Substitutions in a minibinder against a Rhizobium BON domain-containing protein

The target was a BON domain-containing protein from Rhizobium.

Target sequence, possibly a single domain of the protein: MQDRPKEHGTSQQRPDAEIRQEIHERLDEDPLLDAGGIFISVIGGRVLIEGSVENDEAKHRAETHSRQVSGISGHDSNLCIRKPQ

Starting minibinder sequence: SRRARRRLERRVERYLRRHLQYADVAGRFFADFLADDDIVGIVANIRREYAAARAEGDRREMENLRARLARVLRLHGADEQIVRIAFDAFLN

Predicted structure:
């Protein structure tokens, strides 16, 4: 038995790397968002977005981008607001 | 970044040299874990915030940051032993 066919219908879930890359692309394309301090982890379709953004509006925008990608099975956010100036 | 990754890798290597009974399993986990630039960024950010919290004596924030690190590790398949190694290697 070497081959373990999880005949799960591994339904057509998107590869995690594709999800992660699409999230980064959406973040980078948003002219109202500085994505430089944002990091994304995707495992089994579960998204964690971490890092820092400049204000509450940017946080909302980043969370929206990362939630709207198709194929995710969960979403968590640990984004913080960058403080100092 | 490549420099941040090397820093984290060296900390893991230093820890594992001192605790050889963990070297095989933990070494493989951390090699895969730190190969991802997003993960390196997450860990580096947590380390930076942890150092600041420790300098302020903010123990509640230190605990919060340990929990954030553990969550990322567990999402990537870490067991309790790997989490403890990461606390020592990355936050000490």
């Amino acid at each position: 038995m070497q081959d373990r066919p999880k005949e799960h219908g591994t339904s057509q879930q998107r590869p995690d790397a594709e999800i992660r890359q699409e999230i980064h692309e959406r973040l980078d394309e948003d002219p109202l968002l500085d994505a430089g301090g944002i990091f994304i982890s995707v495992i089994g379709g579960r998204v964690l977005i971490e890092g820092s953004v400049e204000n509450d509006e940017a946080k909302h925008r980043a969370e929206t981008h990362s939630r709207q990608v198709s194929g995710i099975s969960g979403h968590d956010s640990n984004l913080c607001i960058r403080k100092p100036q | 970044s490549r420099r941040a990754r090397r820093r984290l890798e060296r900390r893991v290597e230093r820890y594992l040299r001192r605790h050889l009974q963990y070297a095989d399993v933990a070494g493989r986990f951390f090699a895969d874990f730190l190969a991802d630039d997003d993960i390196v960024g997450i860990v580096a950010n947590i380390r930076r915030e942890y150092a600041a919290a420790r300098a302020e004596g903010d123990r509640r924030e230190m605990e919060n940051l340990r929990a954030r690190l553990a969550r990322v590790l567990r999402l990537h398949g870490a067991d309790e032993q790997i989490v403890r190694i990461a606390f020592d290697a990355f936050l000490n």

All structures and effects described here were computed rather than measured, and real binding may differ.

The first step changed aspartate 38, in the binder's third helix, to histidine. The predicted effect was strongly negative relative to the parent, meaning the best design so far, here the starting sequence. Asp38 had formed a salt bridge with target Arg20, hydrogen bonded to His24 and the Ile40 backbone, and rested against Phe39 and Ile40. The variant could not be placed reliably on the target, perhaps because a bulkier, mostly neutral ring could not stand in for a compact carboxylate.

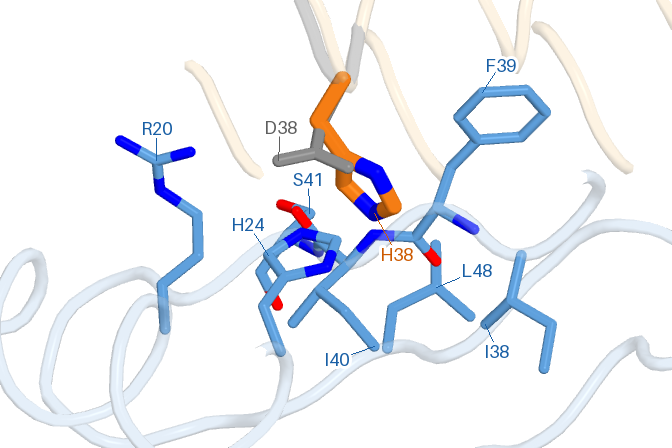
Aspartate 38 (gray) to histidine (orange), overlaid on the parent's pose, with target residues in blue, including Arg20, His24, Phe39 and Ile40. The close-ups each come from a single predicted structure, whose polar contacts are dashed; the text goes by what most predictions agree on, which may be fewer bonds.

Step two, arginine 68 to valine in the binder's fourth helix, was predicted to impair binding severely. Arg68 had formed a salt bridge with Glu50 on a target strand. Valine is short and uncharged, and the loss of that pairing may explain why no dependable binding arrangement emerged. The parent was kept.

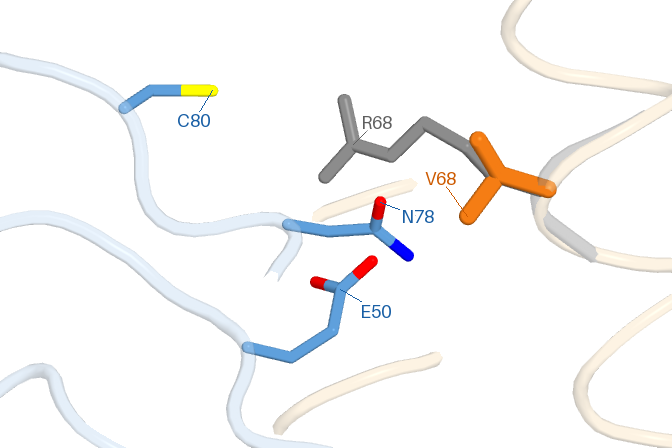
Arginine 68 to valine, overlaid on the parent's pose near target Glu50, Asn78 and Cys80.

Step three changed the same binder residue, arginine 68, to lysine, with a strongly negative predicted effect. Although the positive charge remained, the binder's position on the target became uncertain. Charge alone was apparently insufficient, and pairing with target Glu50 may have depended on arginine's longer reach and broad guanidinium group. Arg68 stayed.

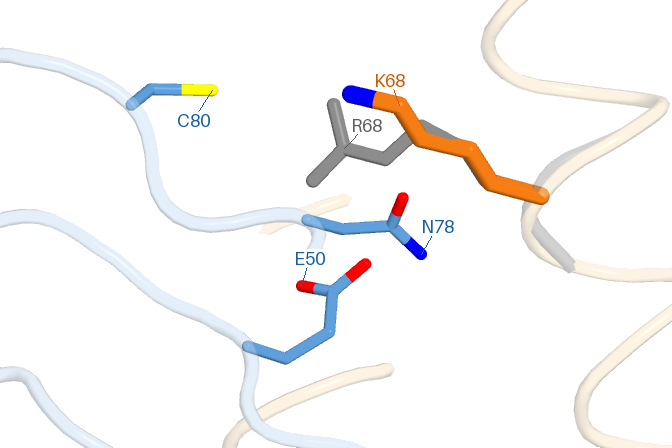
Arginine 68 to lysine, superimposed on the parent's pose, with target Glu50, Asn78 and Cys80.

In step four, isoleucine 42 to valine in the binder's third helix was predicted to impair binding. Ile42 had lain against target Phe39 and Glu50, whereas the variant gave no trustworthy complex. Valine is one carbon smaller and probably covered this patch of the strands less fully. The substitution was dropped.

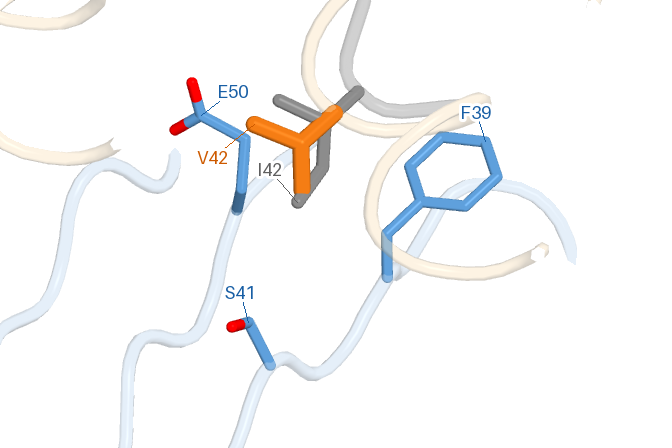
Isoleucine 42 to valine, beside target Phe39, Ser41 and Glu50.

Step five took asparagine 45, also in the binder's third helix, to tyrosine. The predicted effect was strongly positive. Asn45 had only grazed target Glu50 and Gly51, but Tyr45 settled against the loop residues Gly51 and Ser52, and binder Asp38 gained packing against target Arg20. Glycine leaves the backbone accessible, which plausibly suited a broad, flat ring. This variant became the parent.

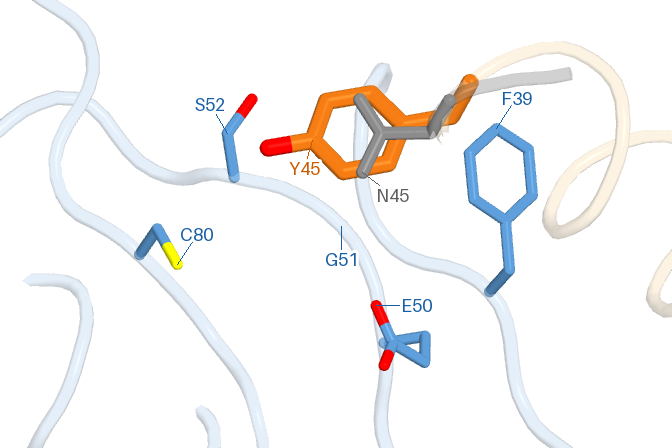
Asparagine 45 to tyrosine, with target Phe39, Glu50, Gly51 and Ser52.

Changing the binder's tyrosine 45 to glutamine, in step six, was predicted to impair binding greatly. With the ring that had covered target Gly51 and Ser52 removed, the binder had no well-defined placement. A flexible amide seemed a poor substitute for an aromatic surface, and Tyr45 was retained.

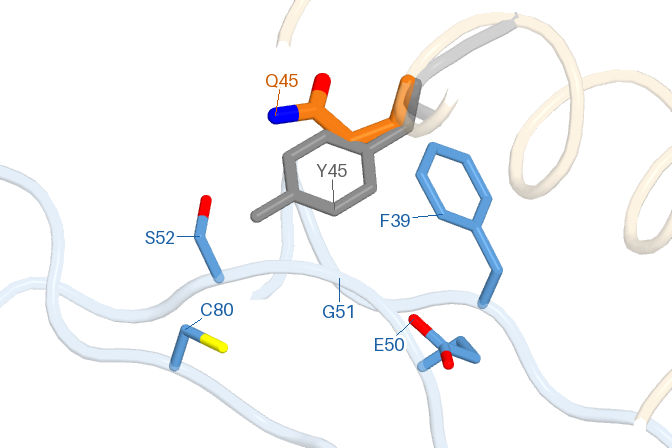
Tyrosine 45 to glutamine, overlaid on the parent's pose near target Phe39, Gly51 and Ser52.

For step seven, leucine 75 to arginine in the binder's fourth helix, the predicted effect was strongly negative. In the parent, Leu75 had made hydrophobic contact with target Leu48. The variant's complex was too uncertain to interpret, but a positive charge would be expected to fit poorly on a nonpolar patch close to target Arg46. Leucine was kept.

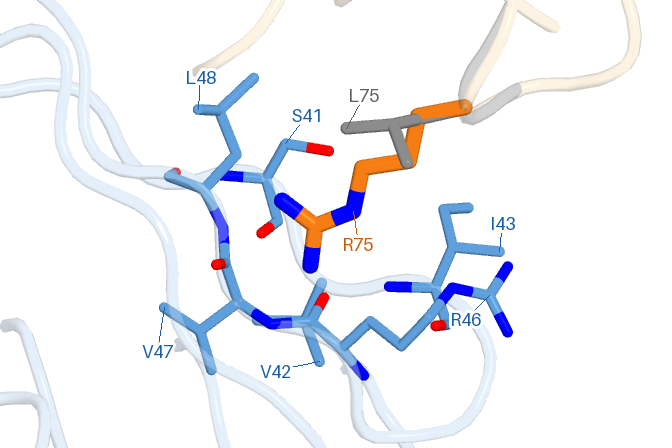
Leucine 75 to arginine, superimposed on the parent's pose, with target Ile43, Arg46 and Leu48.

Step eight changed valine 72 to leucine in the binder's fourth helix and had a negative predicted effect. Val72 had sat against target Leu48, while Leu72 only brushed Ser41 and Leu48. The larger side chain thus made less contact, suggesting that shape mattered more here than added hydrophobic bulk. The parent was unchanged.

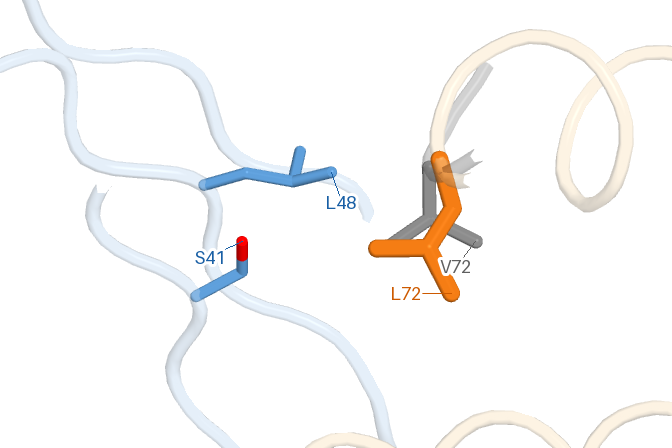
Valine 72 to leucine, beside target Ser41 and Leu48.

In step nine, isoleucine 42 to phenylalanine in the binder's third helix was predicted to improve binding. Phe42 met the same target residues as before, Phe39 and Glu50. Elsewhere, binder Tyr45 gained contact with target Phe39, and target Leu48 lost its packing with binder Val72 but gained it with Arg71. Given the result with valine, the position appeared to favor a larger nonpolar surface, possibly helped by contact between aromatic rings. Phe42 was carried forward with Tyr45.

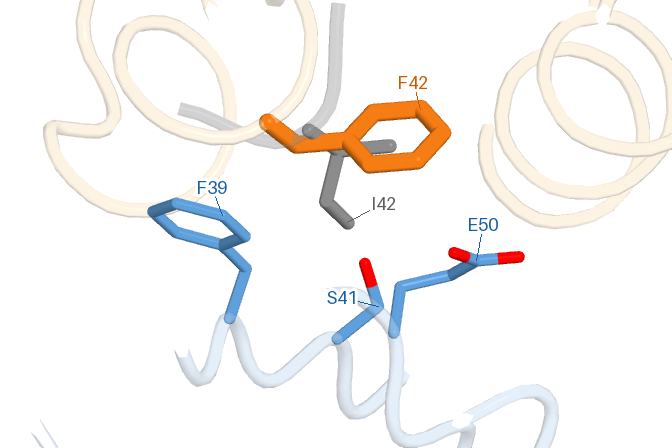
Isoleucine 42 to phenylalanine, with target Phe39, Ser41 and Glu50.

Step ten converted the binder's aspartate 38 to asparagine, and the predicted effect was strongly negative. Asn38 still lay against target Phe39 and Ile40 and kept the hydrogen bond to the Ile40 backbone. However, it lost the salt bridge to Arg20, the hydrogen bond to His24 and its packing against both. Because the two side chains are nearly the same size, this pointed to the charged carboxylate as the important feature. Asp38 stayed.

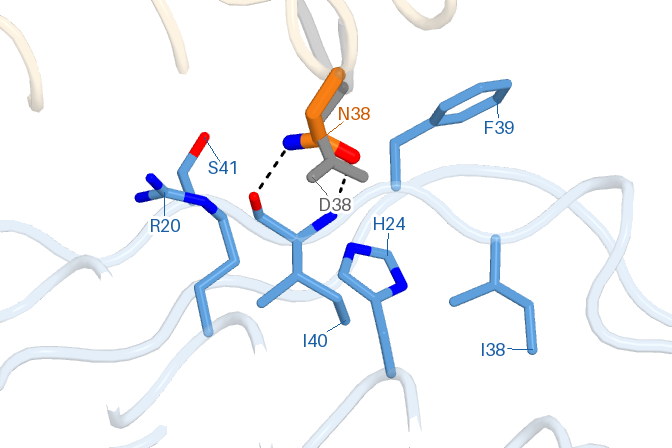
Aspartate 38 to asparagine, among target Arg20, His24, Phe39 and Ile40.

Isoleucine 39 to glutamine, in the binder's third helix, had a positive predicted effect in step eleven. Ile39 had scarcely reached target Ser41, whereas Gln39 hydrogen bonded to both Ser41 and the backbone of Ile40. Binder His76 also gained packing against Ser41. An amide can donate and accept hydrogen bonds, so it probably satisfied polar groups on this strand that isoleucine could not. Gln39 joined the parent.

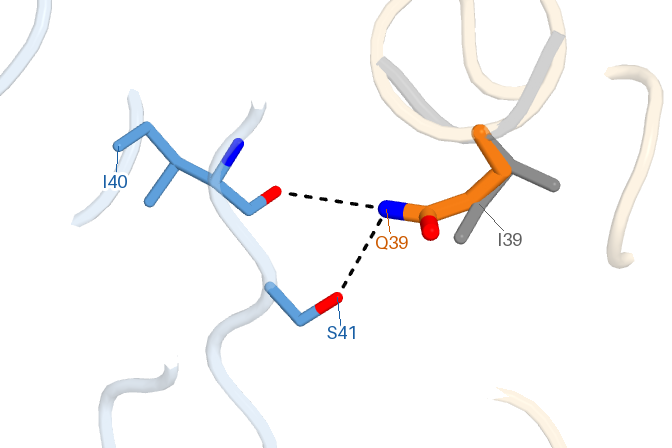
Isoleucine 39 to glutamine, next to target Ile40 and Ser41.

Step twelve, leucine 75 to proline in the binder's fourth helix, was predicted to impair binding. Leu75 had touched target Ile43 and Leu48 in this parent, and Pro75 kept only Ile43. Target Ser41 also lost its hydrogen bond with binder Gln39 and its packing with His76, while binder Arg71 came away from target Leu48. Proline lacks the backbone hydrogen bond donor that a helix uses, so local distortion may have spread the losses. It was not adopted.

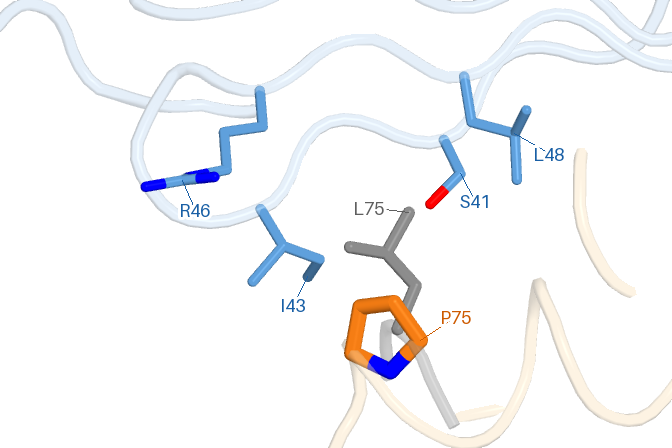
Leucine 75 to proline, with target Ser41, Ile43, Arg46 and Leu48.

When step thirteen changed the binder's aspartate 38 to leucine, the predicted effect was strongly negative. Leu38 leaned against target Arg20 and His24, but the salt bridge, the hydrogen bonds and the packing with Phe39 and Ile40 were gone. Renewed contact between binder Val72 and target Leu48 did not compensate. As with histidine and asparagine, occupying the site without a negative charge appeared inadequate, and the parent stood.

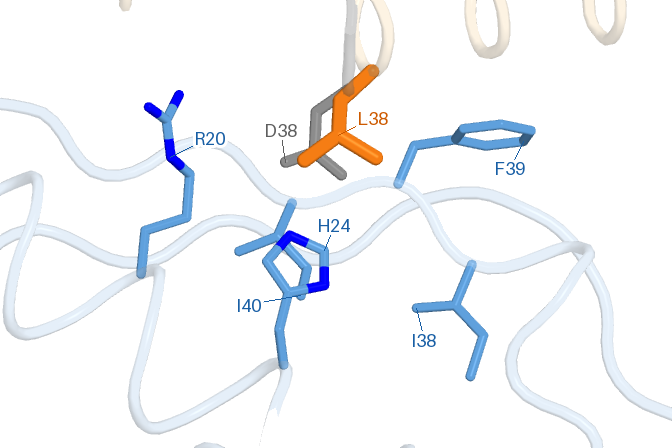
Aspartate 38 to leucine, beside target Arg20, His24, Phe39 and Ile40.

In step fourteen, tyrosine 45 to threonine in the binder was predicted to impair binding sharply. Tyr45 by then spanned target Phe39, Gly51 and Ser52 and hydrogen bonded to the Gly51 backbone. Thr45 retained only the Phe39 contact. Like asparagine and glutamine, threonine probably lacked the reach and surface to cover the loop, so tyrosine remained.

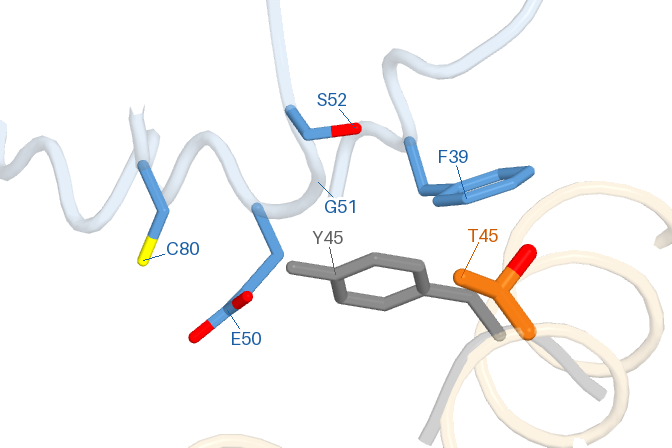
Tyrosine 45 to threonine, near target Phe39, Gly51 and Ser52.

Step fifteen took the binder's arginine 68 to asparagine, with a negative predicted effect. Arg68 had lain along target Glu50, forming the salt bridge, and had hydrogen bonded to the Gly51 backbone. Asn68 instead hydrogen bonded to target Asn78, and binder Val72 picked up contact with Glu50. These new contacts apparently did not make up for the long, charged side chain, and arginine was retained.

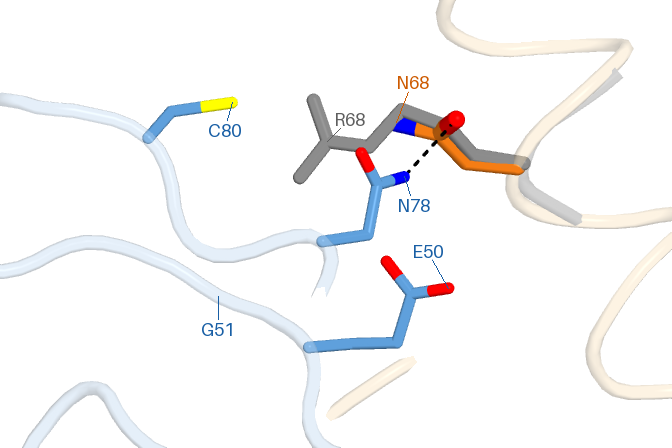
Arginine 68 to asparagine, with target Glu50, Gly51, Asn78 and Cys80.

Valine 25 to arginine, in the binder's second helix, left predicted binding essentially unchanged in step sixteen. Neither residue made persistent contact with the target, which probably explains why so large a change in size and charge was tolerated. The substitution was not carried forward.

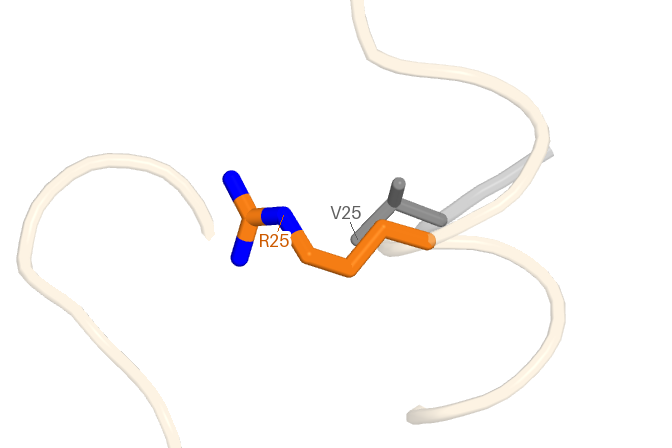
Valine 25 to arginine, with no target residue near enough to be shown.

Step seventeen changed aspartate 36, in a binder loop, to tryptophan and was predicted to impair binding severely. Asp36 had formed its own salt bridge with target Arg20, alongside that of binder Asp38. No reliable complex was obtained for the variant, so the contacts could not show whether the lost charge or the bulky indole was responsible. Asp36 was kept.

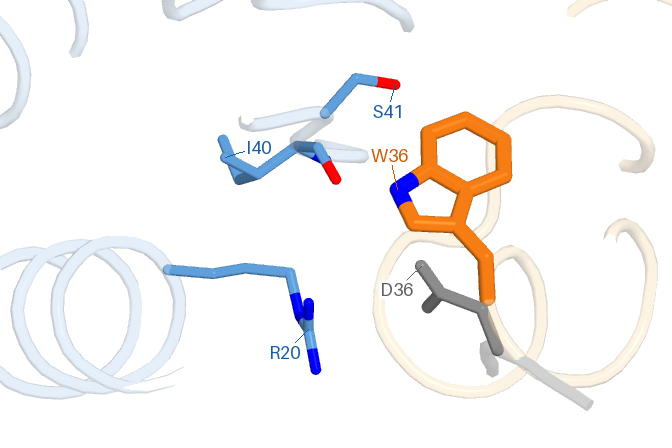
Aspartate 36 to tryptophan, overlaid on the parent's pose near target Arg20, Ile40 and Ser41.

The best design in the series was the parent established in step eleven, which combined asparagine 45 to tyrosine, isoleucine 42 to phenylalanine and isoleucine 39 to glutamine. Relative to the starting sequence, their joint predicted effect was strongly positive, and the interface was modelled with confidence.

Final minibinder sequence: SRRARRRLERRVERYLRRHLQYADVAGRFFADFLADDDQVGFVAYIRREYAAARAEGDRREMENLRARLARVLRLHGADEQIVRIAFDAFLN

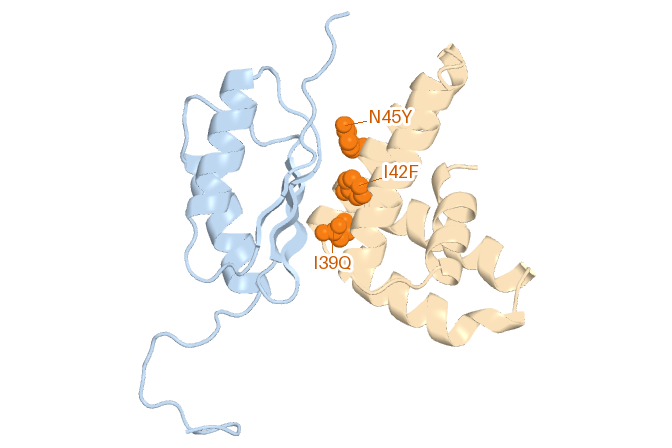
The whole final complex, with the target in pale blue, the binder in pale orange and the substituted side chains Gln39, Phe42 and Tyr45 as orange spheres.

Overall, the predictions favored a binder that covered the target's strands with nonpolar side chains and matched the surrounding charges closely. Target Arg20 was best met by aspartates at binder positions 36 and 38, with Asp38 also hydrogen bonding to target His24 and the Ile40 backbone. Target Glu50 was best paired with arginine at position 68. Binder Arg71 formed a salt bridge with target Asp76, and binder His76 hydrogen bonded to target Ser41, although neither position was varied and their importance remained untested.

Between these charged sites, the predictions favored aromatic rings on the binder's third helix, with Phe42 against target Phe39 and Glu50, and Tyr45 extending over the target loop at Gly51 and Ser52. They also favored glutamine at position 39 for the polar groups of target Ile40 and Ser41, and leucine at position 75 for target Ile43 and Leu48.

The changes to avoid, on these predictions, were replacing either aspartate with an uncharged residue, exchanging Arg68 even for lysine, shrinking the side chains at 42 or 45, enlarging Val72 to leucine, and putting arginine or proline at 75.